Student: The target is ribonuclease VapC from the Terrabacteria group: MTRHLLDVNVVIALIDPLHVHHERAHAWFATRDAPWCTSPTVQNGVVRVVSHPKYPNTQPAPTVIASLASLAAQPDHEFLPDSVSLLDASVHTERLLASSQVTDTYLLHLAASYEARLATFDTRIVTAAVPSGAEVVFAIP

The starting antibody Fv is: VH: QVQLQESGPGLVKPSETLSLTCTVSGFTHPLFYVHWVRQAPGKGLEWLGVISFFGFSGYNTPFTSRLTISVDTSKNQFSLKLSSVTAADTAVYYCARDSVVEGVHWGQGTLVTVSS VL: EIVLTQSPDFQSVTPKEKVTITCRASQSVGNDLHWYQQKPDQSPKLLIKHATTLQSGIPSRFSGSGSGTDFTLTINSLEAEDAATYYCQQTYQNNHTFGQGTKLEIK

Backbone model:
């Protein structure tokens, strides 16, 4: 059974009951049969996005951190250290063409390094810079 | 079976704080959210806000300055505090648990009257 | 704020007839529109989730249709126990809102 690294937006959808994908995230999460993962990049991304004044249901950073800690205490959570880099020789950096692709490319690379899949709502993730990256993407139904 | 019970004082004086508690039991899936909804006598339903089991909340915009929803997960208790009440806040107050796998369950409601 | 307008406000109905209740949103809510039934002195009961999904334990005479801004709740063959007030609710935006309600009474 293949672990899932959750991207930032999936984690936000799990903790924010007003998120547009809230029910979609919980429908999948309730039926999961494998460990689910977060990394420091994902955890920090959640705090930064949700605490930003322009986030529709914005919360103070301490509140977001507490909610994230409570989510991470749920069964089968695995913490994945940020143990890889876009500087790694295996990354095809010549195929990384826009700044908007940087975080997704990193998270794909991290998931692949742990033989996990990246769980995301975004079916249009560009995968070209990560070897076999298309096989790493898990689009939440 | 999932059960929700609202509790609190039935009478609150104007300008004071209305405080209610919803105790949730009988669930098997702890990843859920609790909505607060009220209904003034003879009127329709008004959504007040929601809180997840993780404590992440959201409020109906007119209430953001007066309303606090909180959770005590050790007791499965969800609380509502509405400050500076007036007669317009007289209503039956409901809590409702929302879950993907167990559906939506409502409490019986509790009438709160705001009167001198 | 998304305003939900139901039609009609009130309808006197005969058993076994087909009844339709409409809900119009002031802007698109996709399929994040839900239908509730409330009998006198009772809490609301969810009938239809996401415009069309009939909830467990709800009779098959109830159905929902529509998307975007225009939604319909249909009771295919009305029974006496269906006399109640019906509400639509949207959950598309932060301010979850209810329609004003439609009261059905038996003739």
């Amino acid at each position: 059974m293949t672990r899932h690294l959750l991207d930032v937006n999936v984690v936000i959808a799990l903790i924010d009951p007003l998120h547009v994908h809230h029910e979609r995230a919980h429908a999948w999460f309730a039926t999961r049969d494998a460990p689910w993962c977060t990394s420091p990049t994902v955890q920090n991304g959640v705090v930064r996005v949700v605490s930003h004044p322009k986030y529709p249901n914005t919360q103070p950073a301490p509140t977001v951190i507490a909610s994230l800690a409570s989510l991470a205490a749920q069964p089968d959570h695995e913490f994945l250290p940020d143990s890889v880099s876009l500087l790694d020789a295996s990354v095809h950096t010549e195929r990384l063409l826009a700044s908007s692709q940087v975080t997704d490319t990193y998270l794909l690379h991290l998931a692949a390094s742990y033989e996990a899949r990246l769980a995301t709502f975004d079916t249009r993730i560009v995968t070209a810079a990560v070897p076999s990256g298309a096989e790493v993407v898990f689009a939440i139904p | 079976q999932v059960q929700l019970q609202e509790s609190g004082p039935g009478l609150v004086k104007p300008s004071e704080t209305l405080s209610l508690t919803c105790t949730v039991s009988g669930f098997t899936h702890p990843l859920f959210y609790v909505h607060w909804v009220r209904q003034a006598p003879g009127k329709g339903l008004e959504w007040l806000g929601v809180i997840s089991f993780f404590g992440f909340s959201g409020y109906n915009t007119p209430f953001t300055s007066r309303l606090t929803i909180s959770v005590d997960t050790s007791k499965n208790q969800f609380s509502l505090k509405l400050s500076s009440v007036t007669a317009a806040d007289t209503a039956v107050y409901y809590c409702a648990r929302d879950s993907v796998v167990e559906g939506v369950h409502w409490g019986q409601g509790t009438l709160v009257t705001v009167s001198s | 704020e998304i305003v939900l307008t139901q039609s009609p406000d009130f309808q006197s109905v005969t058993p076994k007839e087909k009844v339709t209740i409409t809900c119009r949103a002031s802007q698109s809510v996709g399929n994040d529109l839900h239908w509730y039934q409330q009998k006198p002195d009772q809490s609301p009961k969810l009938l239809i989730k996401h415009a069309t999904t009939l909830q467990s334990g709800i009779p098959s005479r109830f159905s929902g249709s529509g998307s975007g801004t225009d939604f319909t709740l249909t009771i295919n063959s009305l029974e006496a126990e269906d006399a109640a007030t019906y509400y639509c609710q949207q959950t598309y935006q932060n301010n979850h809102t209810f329609g004003q309600g439609t009261k059905l009474e038996i003739k």

Tutor: All the structures and binding effects we discuss are computed predictions rather than laboratory measurements.

Student: Numbering each chain sequentially, if we swap in heavy-chain p.Phe56Ile, does the binder hold onto the target any differently?

Tutor: Yes, it is predicted to hold on better. In CDR-H2, Phe56 rests against target Ile15, Asp16, Pro17, Val50 and Gln59. Isoleucine trades target Val50 for Ser67 and keeps the rest. Heavy-chain Ser52 gains a hydrogen bond to the backbone of target Ile15 and contact with Pro17, while heavy-chain Phe54 reaches target Leu14. The smaller hydrophobic side chain may let the loop settle more snugly. This variant becomes the parent.

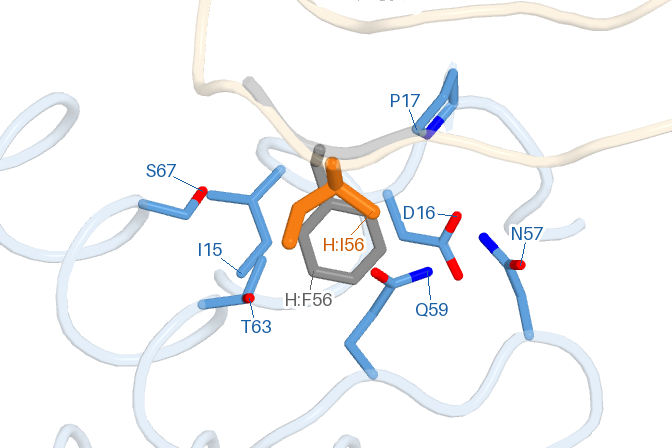
Heavy-chain p.Phe56Ile, with the old side chain gray, the new one orange, and target residues including Ile15, Pro17, Gln59 and Ser67 blue. Dashes in these pictures mark polar contacts in a single prediction; a bond that most other predictions lack is treated as absent in the text.

Student: What's the effect of heavy-chain p.Tyr33Phe with p.Phe54Tyr on binding?

Tutor: Neutral, by prediction. In CDR-H1, Phe33 keeps tyrosine's contacts with target Pro17 and His22 and adds His26. Tyr54 retains the backbone hydrogen bond to target Ser67 but stops packing against that residue and Leu14. Heavy-chain Leu31 exchanges target Gln74 for His26 and Ala30. Gains and losses may cancel, and the parent stays.

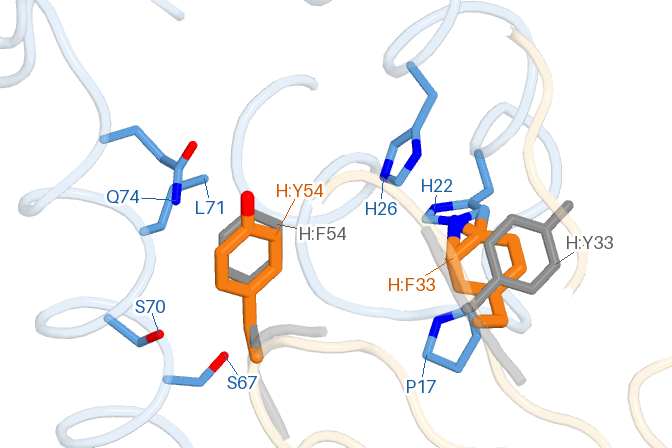
Heavy-chain p.Tyr33Phe and p.Phe54Tyr with target Pro17, His22, His26, Ser67, Ser70, Leu71 and Gln74.

Student: Does heavy-chain p.Ser57Ala compromise recognition of the target?

Tutor: No, predicted recognition is unaffected. This CDR-H2 residue hydrogen-bonds to target Asn57 and Gln59 through its backbone, as alanine also does. The hydroxyl seems dispensable, and the parent keeps serine.

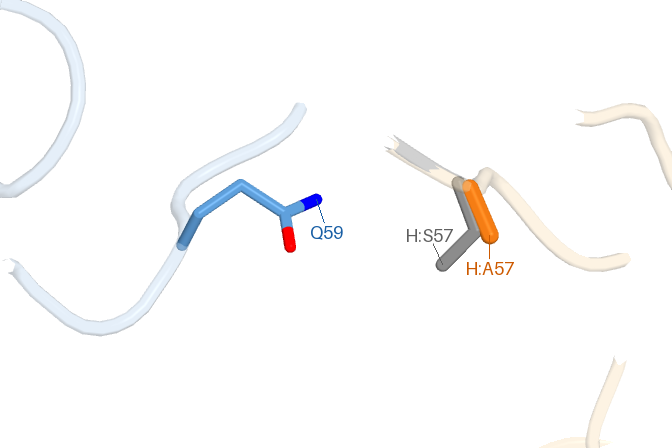
Heavy-chain p.Ser57Ala beside target Gln59.

Student: Does heavy-chain p.Gly58Leu weaken the interaction?

Tutor: Yes, it greatly weakens the modelled interaction. Gly58 only grazes target Leu18 and Asn57. The leucine variant cannot be placed reliably, so its contacts are unknown. Perhaps there is no room for a bulky side chain, or CDR-H2 needs glycine's backbone freedom. Glycine stays.

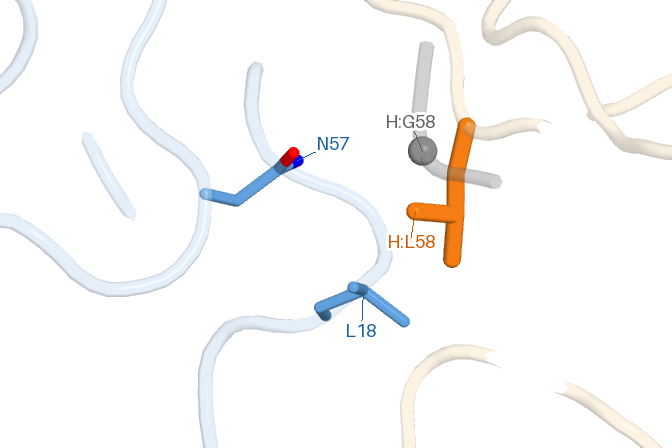
Heavy-chain p.Gly58Leu with target Leu18 and Asn57.

Student: Is heavy-chain p.Ile56Arg deleterious to binding?

Tutor: Yes, it is predicted to be severely deleterious. Ile56 nestles among target Ile15, Asp16, Pro17, Gln59 and Ser67, whereas arginine yields no trustworthy arrangement of the complex. A site that accepts phenylalanine and isoleucine probably cannot bury a long, charged side chain, even with target Asp16 nearby. The parent keeps isoleucine.

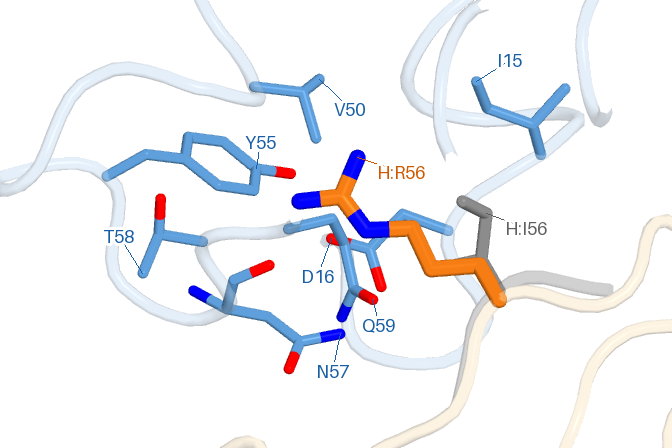
Heavy-chain p.Ile56Arg laid onto the parent's pose, with target residues including Ile15, Asp16, Val50 and Gln59.

Student: If we swap in heavy-chain p.Ser52Met and p.Ile56Val, does the binder hold on any differently?

Tutor: Yes, its predicted hold is far weaker. Met52 still touches target Pro17 and reaches His22 and His26, but loses serine's hydrogen bond to Ile15. The shorter Val56 gives up target Asp16 and Ser67, and heavy-chain Phe54 loses target Leu14. The loop's close fit seems disrupted, though neither mutation can be blamed alone. Both are dropped.

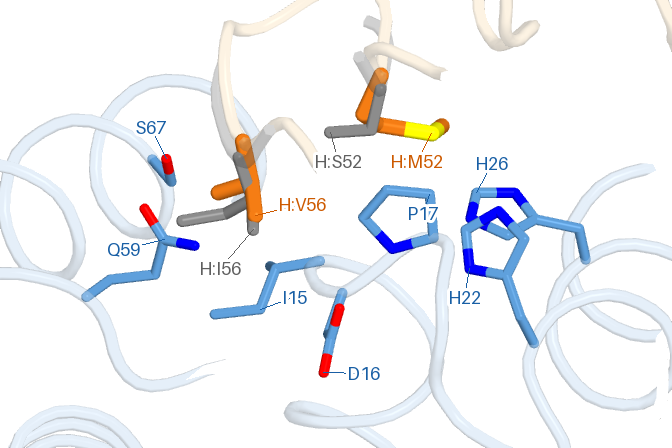
Heavy-chain p.Ser52Met and p.Ile56Val with target residues including Ile15, Asp16, Pro17, His22 and Ser67.

Student: How does heavy-chain p.Tyr33Ser with p.Phe54Arg affect binding?

Tutor: Negatively, in the prediction. Tyr33 lies against target Pro17 and His22, and Phe54 against target Leu14, Ile15, Ser67, Ser70, Leu71 and Gln74. Neither replacement makes a lasting contact, and the binder shifts position. Losing both rings plausibly removes packing that anchors it, but their separate effects are unresolved. The parent stands.

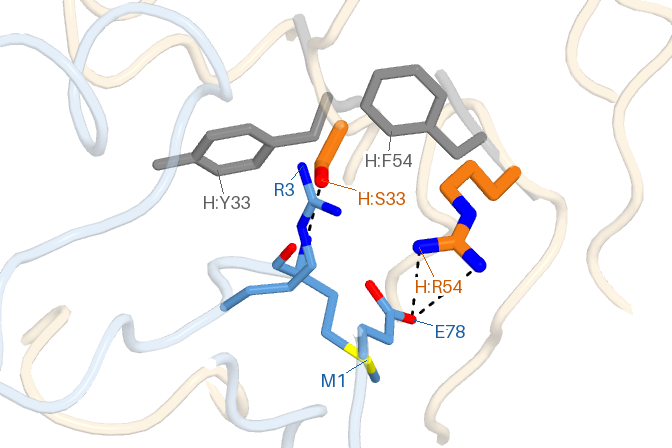
Heavy-chain p.Tyr33Ser and p.Phe54Arg, with the parent laid onto the variant's pose, beside target Met1, Arg3 and Glu78.

Student: Does heavy-chain p.Tyr33Trp compromise recognition?

Tutor: No, predicted recognition improves. Tryptophan keeps target Pro17 and His22 and extends to His26, while heavy-chain His29 picks up target Ala30. The broader ring system probably covers this helix more fully. This is the new parent, carrying Trp33 and Ile56.

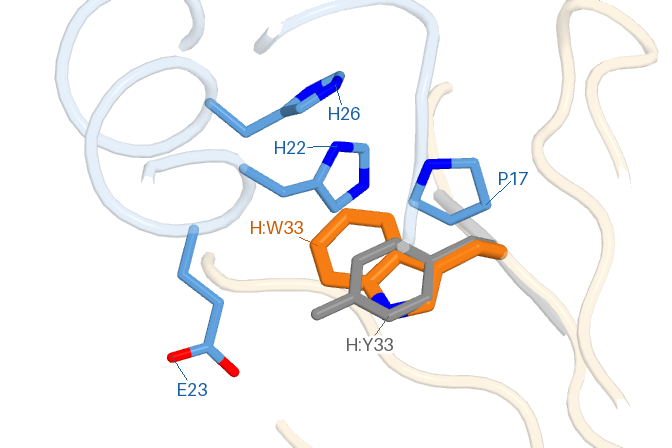
Heavy-chain p.Tyr33Trp with target Pro17, His22, Glu23 and His26.

Student: On this parent, does heavy-chain p.Ser57Ala weaken the interaction?

Tutor: No, the computed interaction is essentially unaffected. The backbone hydrogen bonds to target Asn57 and Gln59 again survive removal of the hydroxyl. The mutation is not carried forward.

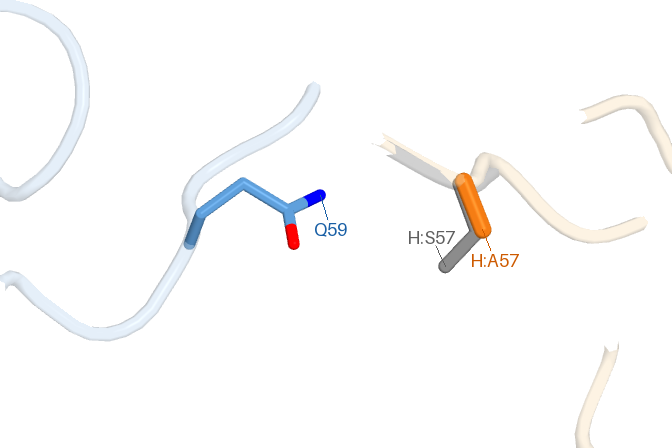
Heavy-chain p.Ser57Ala next to target Gln59.

Student: Is light-chain p.Gln93Ser deleterious to binding?

Tutor: No, it is expected to be neutral. Neither glutamine nor serine at this CDR-L3 position touches the target consistently, so there is apparently little to gain or lose. Glutamine remains.

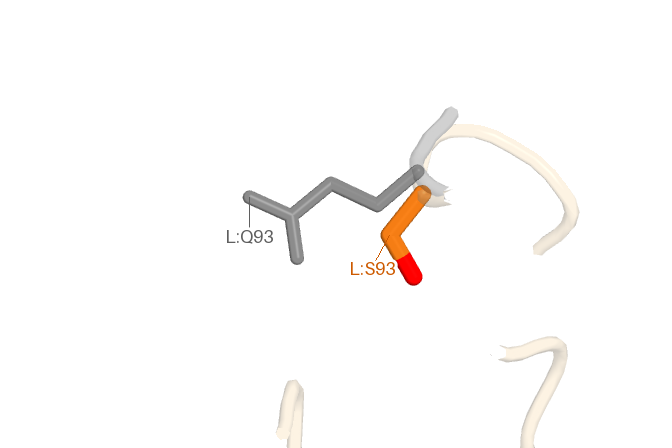
Light-chain p.Gln93Ser, with no target residue near enough to be drawn.

Student: With heavy-chain p.Ser57His swapped in, does the binder hold on any differently?

Tutor: Not really; the predicted hold is about the same. Histidine preserves the backbone bonds to target Asn57 and Gln59 and adds a side-chain hydrogen bond to Gln59. That bond may merely replace one with water, bringing little net benefit. The parent is unchanged.

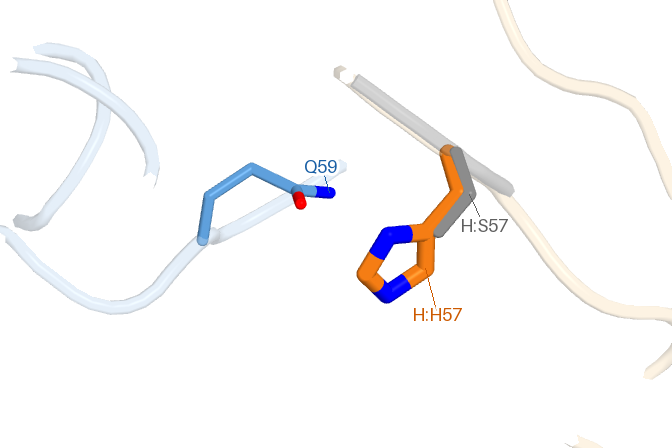
Heavy-chain p.Ser57His beside target Gln59.

Student: What's the effect of heavy-chain p.Trp33Asp with p.Phe53Val?

Tutor: Positive, as modelled. Asp33 gives up tryptophan's contact with target His26 but still touches Pro17 and His22, and now hydrogen-bonds to His22. Heavy-chain Leu31 takes up contact with target His26. In CDR-H2, Phe53 only brushes target Ser70 and Gln74, and Val53 just skims Ser70.

A carboxylate is a good partner for histidine, which may explain the gain, although the starting tyrosine also hydrogen-bonds there. Trimming a little-used ring could help too, so neither mutation gets sole credit. Both enter the parent.

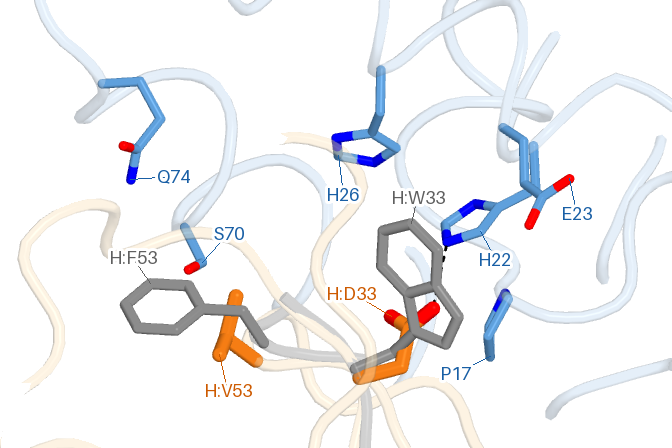
Heavy-chain p.Trp33Asp and p.Phe53Val with target Pro17, His22, Glu23, His26, Ser70 and Gln74.

Student: Does light-chain p.Asn94Met compromise recognition?

Tutor: No, modelled recognition is unaffected. In CDR-L3, Asn94 leans on target Leu18. Methionine keeps that contact and reaches target Pro56 and Asn57, but light-chain His96 loses touch with Leu18. This looks like an even trade, and asparagine stays.

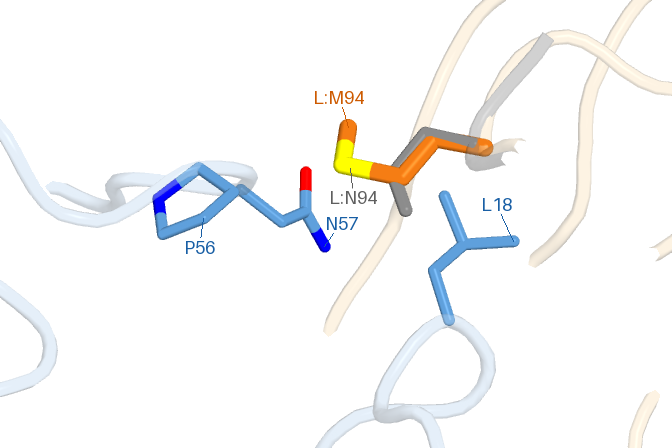
Light-chain p.Asn94Met with target Leu18, Pro56 and Asn57.

Student: Does heavy-chain p.Ser57Gln weaken the interaction?

Tutor: No, the predicted interaction is essentially the same. Glutamine makes serine's backbone hydrogen bonds to target Asn57 and Gln59, and its longer side chain adds no contact. The parent is retained.

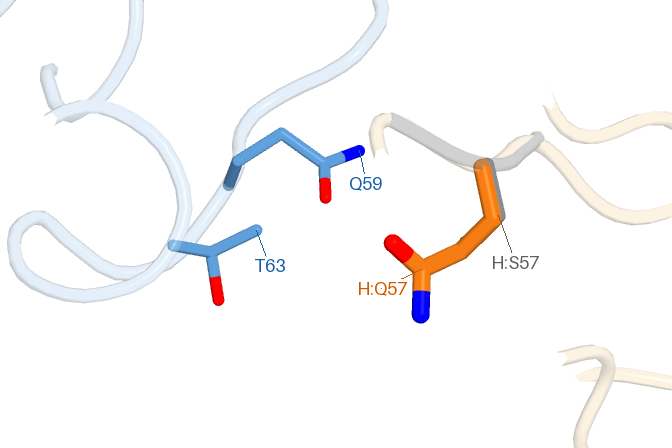
Heavy-chain p.Ser57Gln with target Gln59 and Thr63.

Student: Which design ranks best overall?

Tutor: The one carrying heavy-chain p.Tyr33Asp, p.Phe53Val and p.Phe56Ile relative to the start, with the light chain unchanged. It is predicted to bind far better than the starting Fv, and its interface is modelled with confidence.

Its sequence is: VH: QVQLQESGPGLVKPSETLSLTCTVSGFTHPLFDVHWVRQAPGKGLEWLGVISVFGISGYNTPFTSRLTISVDTSKNQFSLKLSSVTAADTAVYYCARDSVVEGVHWGQGTLVTVSS VL: EIVLTQSPDFQSVTPKEKVTITCRASQSVGNDLHWYQQKPDQSPKLLIKHATTLQSGIPSRFSGSGSGTDFTLTINSLEAEDAATYYCQQTYQNNHTFGQGTKLEIK

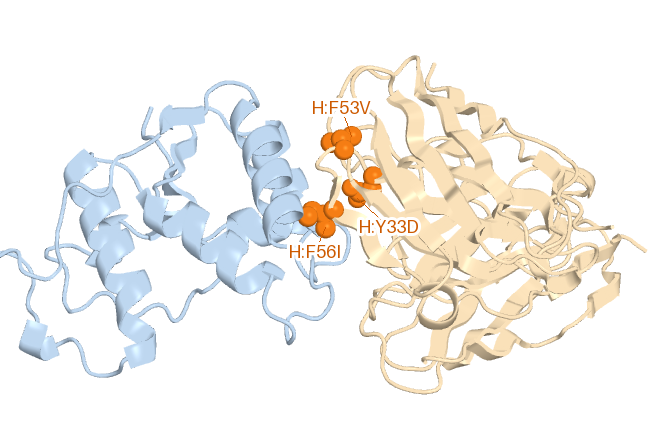
The whole final complex, with the target pale blue, the binder pale orange, and side chains that differ from the start as orange spheres.

Student: So what does this target want from a binder?

Tutor: The predictions favor a closely fitted heavy-chain CDR-H2. That means a compact hydrophobic isoleucine at 56, an aromatic ring at 54 against the target surface around Leu71, a small serine at 52 bonding to the backbone of target Ile15, and glycine at 58. Position 53 needs no ring, and 57 appears to work through its backbone, accepting serine, alanine, histidine or glutamine.

At heavy-chain 33, they favor a side chain that engages target Pro17 and His22. Tryptophan outranks tyrosine, and aspartate ranks higher still when accompanied by Val53.

Around this core, heavy-chain Trp47 and Val50 join light-chain Asn94 and His96 against target Leu18, while heavy-chain Leu31 and Val100 cover target His26. Target Glu23 forms a salt bridge with light-chain Lys49 and a hydrogen bond with light-chain His50. It also lies near the like-charged heavy-chain Asp98, whose effect no variant tests.

In the heavy chain, the predictions argue against arginine at 56, leucine at 58, Met52 paired with Val56, and Ser33 paired with Arg54. Extra contacts at heavy-chain 57 or light-chain 94 bring no clear predicted benefit.